# Tuning a minibinder against a bacterial dioxygenase-family protein

The target is a bacterial protein with an extradiol ring-cleavage dioxygenase class III subunit B domain: MSLVFAGIVPHPVVLLPTIGKDAILKLDATRTALEKLEQELYLAKPHRIIIITPHEGVFEDAFVVNAHTELESRFEKFGDMTTQYTWKGAPELGAKIQHKTNKQNLPTRLVSNDYLGHGASIPLVYLTTHLKDVSILPIGYSKLDTKSHVAFGELIKEVIMESDKRIAVIASGDMAHTLTKESPAGFHEDGAWFDTEIRNFLKKEDRQGVQTMDPEKVSHADECLYRSLLIMCGVLSQMHCAFEEYAYEAPFGVGYLTGQFHVS

The starting design is an 87-residue minibinder: GSNTKFAVIEFEANGEDYFLILELDSKSLKVIVVPIDNTDNLVSYEFPAKDAKTAEQLKSATSEVLKEKGLSLDDVLSLFDFEEFLK

Co-folded model of the target and the binder:
């Protein structure tokens, strides 16, 4: 019962009406998928949500675990001066993870930052609508190699399995930013390749295939999901977890994937 | 927002391993003592920031929380510089 939920979510700031305005209408499938995912998460009754994101700081030499006790989102850099959300943090879970990784010589930096980046806060606004007593542990991936990300996920799984808490794990990230000429990073053919290969590997439950993708071609996608997903592959190691895709769409030339791994 | 002072100290006492976590911001000092092998048995106390301005105040708060686990300030004094934390 320790790992009760595992999911993939996108984090476009357009999902906040005060920022996205009319553009949110182009994300109906994503918004509906997040609402469905919220219902499933609510039924899983998690005590803790570990959320893996590109926006907690990406270091050359370490993973980041944010052990701050109270987390706040602010959206001033997106032009919204008034919207604010807060969540309880999970410092004890963060400290335990860093302790485990240090014993395995996997570099992990334990930080305390009251600001929660949009990579975590956008999905959490949707996913925690009805969860009053859940605590959040934000985790940042790194520039370390593929094996290190999978190993980090495996150590997180060990911590989860040793806990009597109900723990959910969310991989947050947007997929290719190079799907069209109008995409934020311009066109590259490897953008569609990245999105298609990931979705196929997930559909086949082929998490080993995810780990073997060509790094140069992945870089041409200009994405921010892959390393969160590599950590998730570690969390789900040696488990049979069918992936259910709730939505995939790309109305702004960025791939948005929403779904869950059925862990029970 | 990095106005928070934060430290995690790993120590051993009475044959068990612990974390001591200090989090100090403009509102409060939170002191958390976590048994590493059973993190659900943590204790956590919050103190007003006005009572956490000196190393002696930090030591007093920390000692109070450590006592909940049958531990003393002596278990961490060689591992953590309370004066430096406040700088």

The site on the target has a helical face (Pro91, Glu92, Ala95, Lys96 and His99), a stretch running from strand into loop (Leu110 to Ser112), and loops around Thr69 and Lys165. The binder covers it with three strands and nearby loops. The structures here are computed, so read every effect on binding as a prediction rather than a measurement.

Each variant is compared with the baseline, the best design so far, which at first is the starting design.

## The first strand and the loop beside the helix

Changing binder phenylalanine 6 to valine is predicted to impair binding severely. Phe6 sits on the first strand and rests against the target's Ala67, Leu110, Val111 and Ser112. With valine, the complex cannot be modeled reliably. Valine is still hydrophobic, but probably too short to span this patch.

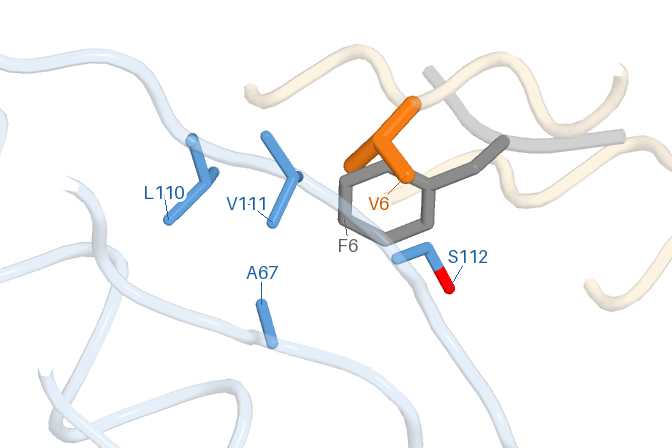
Phenylalanine 6 to valine, with the old side chain in gray, the new one in orange and target residues Ala67, Leu110, Val111 and Ser112 in blue. Throughout, dashed lines are the polar contacts of just the one model drawn; the text goes by what most predictions agree on, which may be fewer bonds.

A variant taking threonine 39 to alanine is expected to be a weaker binder. Thr39, in the binder loop after the third strand, leans on the target's Lys96. The variant's placement is uncertain, but alanine would offer less surface to the lysine's long hydrocarbon stem.

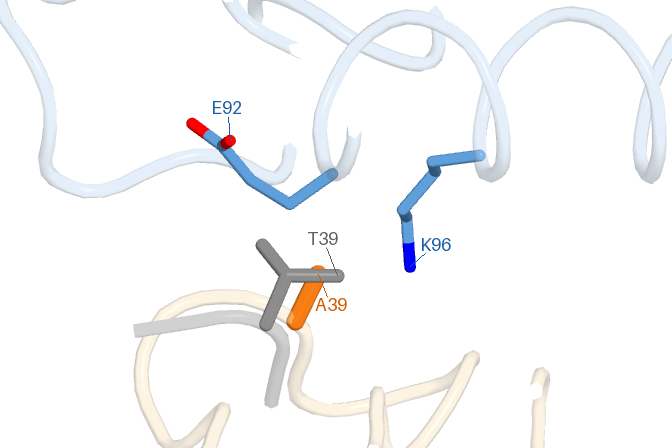
Threonine 39 to alanine, shown with target residues Glu92 and Lys96.

## The second strand

Mutating isoleucine 21 to tyrosine leaves predicted binding about the same. Binder Ile21 touches the target's Pro91. Tyrosine keeps that contact, reaches target Ala67 and Thr69, and hydrogen bonds to the Ala67 backbone. The added contacts bring no clear benefit, perhaps because burying a hydroxyl has its own cost, and the baseline keeps isoleucine.

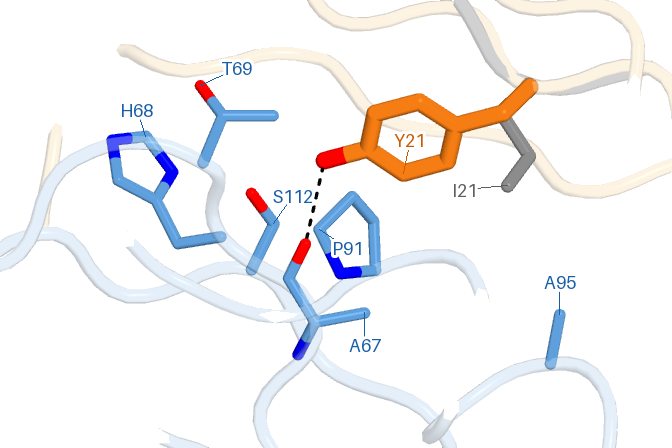
Isoleucine 21 to tyrosine, among target residues including Ala67, Thr69 and Pro91.

With glutamate 23 changed to arginine, the design is predicted to bind far more weakly. Binder Glu23 nestles against the target's His68 and Thr69, hydrogen bonding to both and to the Thr69 backbone. No dependable arrangement emerges for arginine. Being longer, positive and a hydrogen bond donor, it likely cannot stand in for an acceptor here.

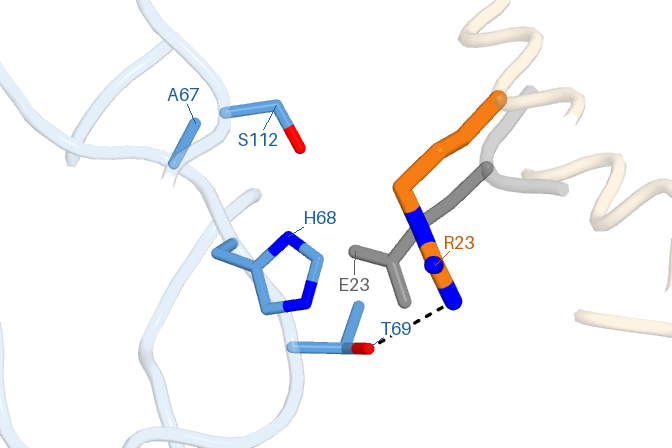
Glutamate 23 to arginine, beside target residues Ala67, His68, Thr69 and Ser112.

## Around target Lys96 and Leu110

The mutation of aspartate 37 to histidine is predicted to impair binding greatly. In its binder loop, Asp37 only grazes the target's Lys96, and the variant yields no trustworthy complex. Losing a negative charge near the lysine might matter, but so light a contact does not explain so large an effect.

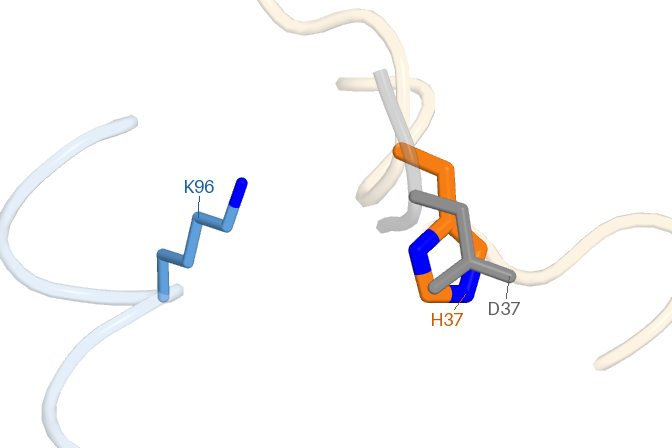
Aspartate 37 to histidine, near target residue Lys96.

Switching phenylalanine 6 to aspartate is expected to give a much weaker binder. The model no longer places the binder with confidence. A short, charged side chain presumably cannot replace the ring's packing against target Leu110 and Val111, and would be costly to strip of water.

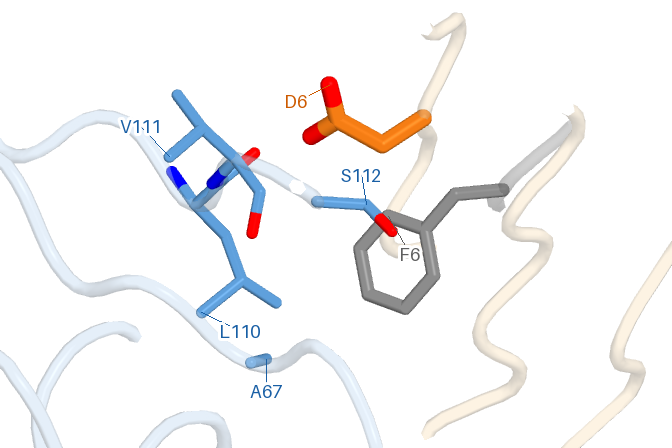
Phenylalanine 6 to aspartate, with target residues Ala67, Leu110, Val111 and Ser112.

## Across the third and first strands

When lysine 30 is mutated to tyrosine, the design is predicted to bind much more tightly. Lys30, on the binder's third strand, touches the target's Thr69 and hydrogen bonds to it. Tyrosine keeps the packing without the bond, while binder Glu23 gains a hydrogen bond to target Ser112. A ring may seat this region better than a flexible lysine does. Tyr30 joins the baseline.

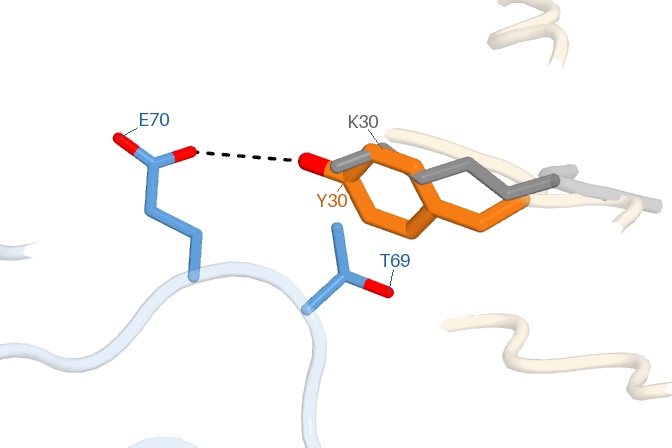
Lysine 30 to tyrosine, next to target residues Thr69 and Glu70.

Changing glutamate 10 to arginine is predicted to impair binding sharply. Glu10, on the binder's first strand, hydrogen bonds to the target's His99. The arginine complex is too uncertain to interpret, though the result suggests that this histidine prefers an acidic partner.

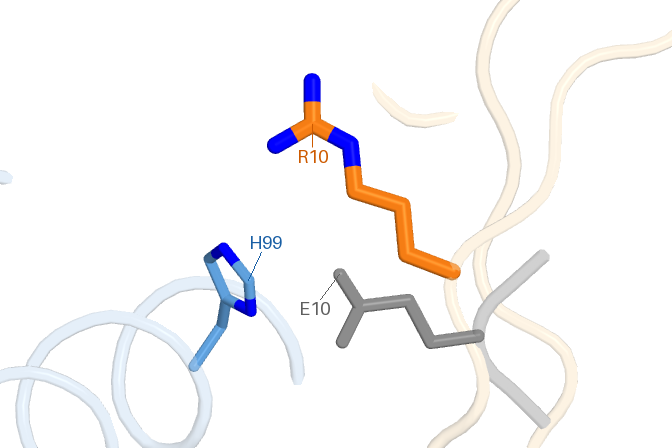
Glutamate 10 to arginine, with target residue His99.

The phenylalanine 6 to asparagine variant is expected to be a far weaker binder. It has no reliable fit to show what replaces the ring's contacts around target Leu110. Asparagine is neutral, so charge alone cannot be the problem at this position. Valine, aspartate and asparagine all lack a large aromatic surface, which is the likelier explanation.

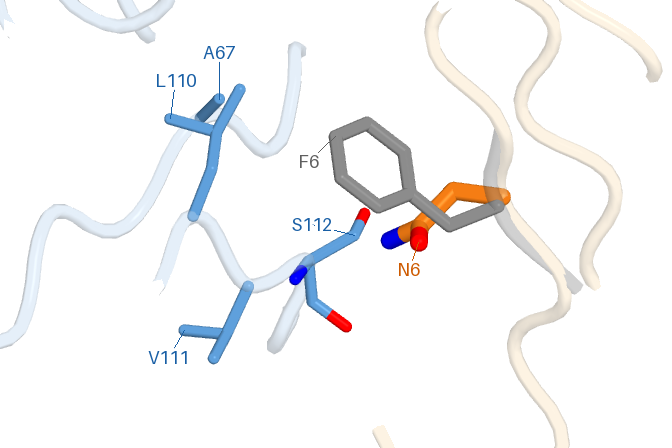
Phenylalanine 6 to asparagine, overlaid on the earlier design's pose, with target residues Ala67, Leu110, Val111 and Ser112.

## The helical face and the Thr69 loop

Mutating threonine 39 to isoleucine is predicted to improve binding. In the current baseline, binder Thr39 lies against the target's Glu92 and Lys96. Isoleucine holds both and also reaches target Leu93. Taken with the alanine result, this suggests that the helix rewards more nonpolar bulk here. Ile39 is carried forward.

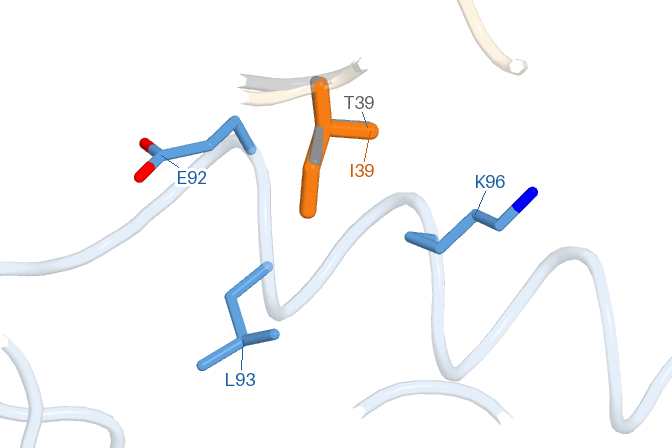
Threonine 39 to isoleucine, alongside target residues Glu92, Leu93 and Lys96.

Going from tyrosine 30 to histidine is expected to make a stronger binder. Tyrosine only packs against the target's Thr69, whereas histidine also hydrogen bonds to it, plausibly combining the advantage of a ring with the polar contact lysine had. Elsewhere, binder Asp40 gains a salt bridge to target Arg48, which may contribute. The baseline now carries His30 and Ile39.

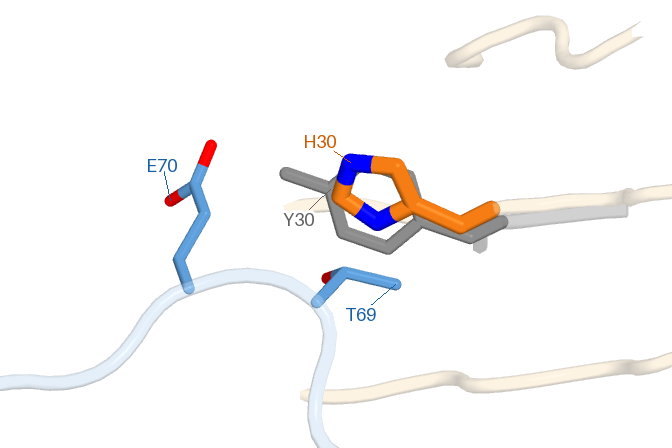
Tyrosine 30 to histidine, shown with target residues Thr69 and Glu70.

With valine 34 mutated to histidine, the design is predicted to bind much more weakly. Val34, on the binder's third strand, sits against the target's Glu92. The variant has no convincing docked position, possibly because the larger, more polar ring crowds the helix.

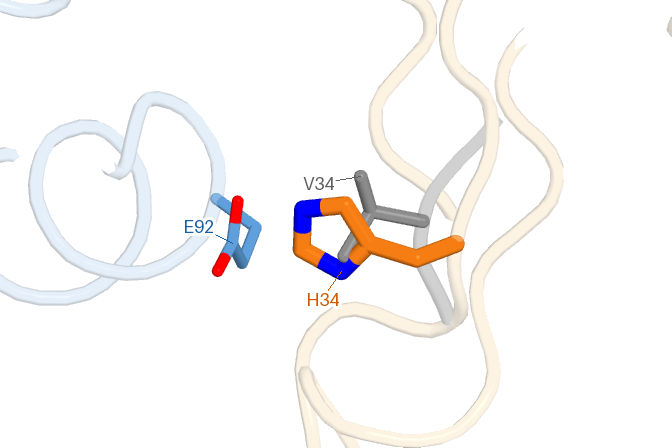
Valine 34 to histidine, beside target residue Glu92.

Changing valine 34 to asparagine is predicted to impair binding. Asparagine makes only glancing contact with target Glu92, and the first strand's contacts shift too: binder Phe6 loses target Val111, and binder Val8 trades target Leu110 for Ala95. Both mutations at position 34 suggest that a compact, nonpolar side chain helps seat the sheet.

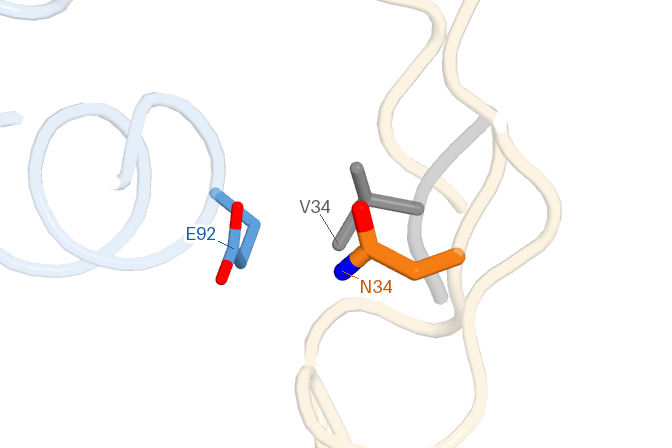
Valine 34 to asparagine, beside target residue Glu92.

The glutamate 23 to glutamine variant is predicted to bind about as tightly as the baseline. Glutamine preserves the packing and the hydrogen bonds to target His68, Thr69 and Ser112, including the one to the Thr69 backbone. Read alongside the arginine result, this implies that shape and the ability to accept hydrogen bonds matter more than negative charge. Glu23 stays.

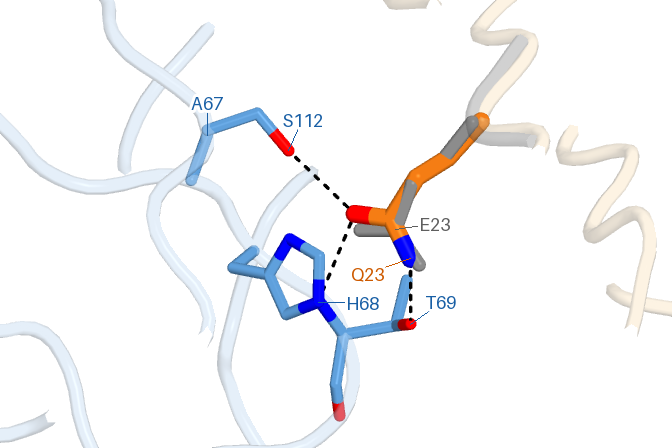
Glutamate 23 to glutamine, with target residues Ala67, His68, Thr69 and Ser112.

Mutating isoleucine 36 to tyrosine is expected to produce a far weaker binder. Ile36, in the binder loop, touches the target's His99 and hydrogen bonds through its backbone to target Lys96. Tyrosine retains both interactions and adds packing against Lys96, so the contacts do not account for the loss.

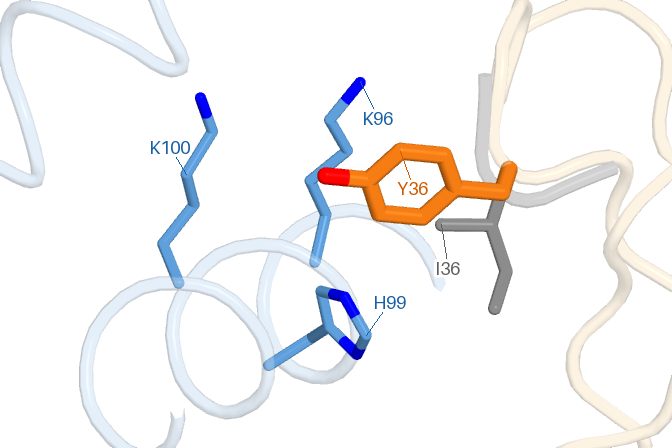
Isoleucine 36 to tyrosine, near target residues Lys96, His99 and Lys100.

## The whole interface

The best design differs from the start by lysine 30 to histidine and threonine 39 to isoleucine. It is predicted to bind much more tightly than the starting design, and its interface is modeled with confidence.

Its sequence is: GSNTKFAVIEFEANGEDYFLILELDSKSLHVIVVPIDNIDNLVSYEFPAKDAKTAEQLKSATSEVLKEKGLSLDDVLSLFDFEEFLK

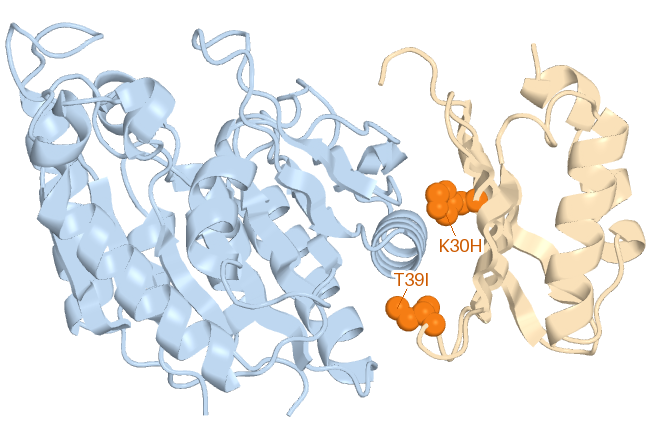
The final complex, with the target in pale blue, the binder in pale orange and the side chains that differ from the start as orange spheres.

Among the binder's packing positions, the predictions favor a large aromatic residue at 6, where phenylalanine spans target Ala67 and Leu110 to Ser112. Along the target helix, they favor a compact valine at 34 and isoleucines at 36 and 39.

Among its polar positions, they favor glutamate or glutamine at 23, facing target His68, Thr69 and Ser112, and a ring that can hydrogen bond at 30, as histidine does with target Thr69. They also favor keeping binder Glu10 opposite target His99, and binder Asp37 near target Lys96.

The changes they count against are small or polar residues at binder position 6, arginine at 10 or 23, histidine or asparagine at 34, tyrosine at 36, histidine at 37 and alanine at 39. Extra contacts alone are a poor guide: tyrosine touches more of the target at both 21 and 36, yet is predicted to improve binding at neither.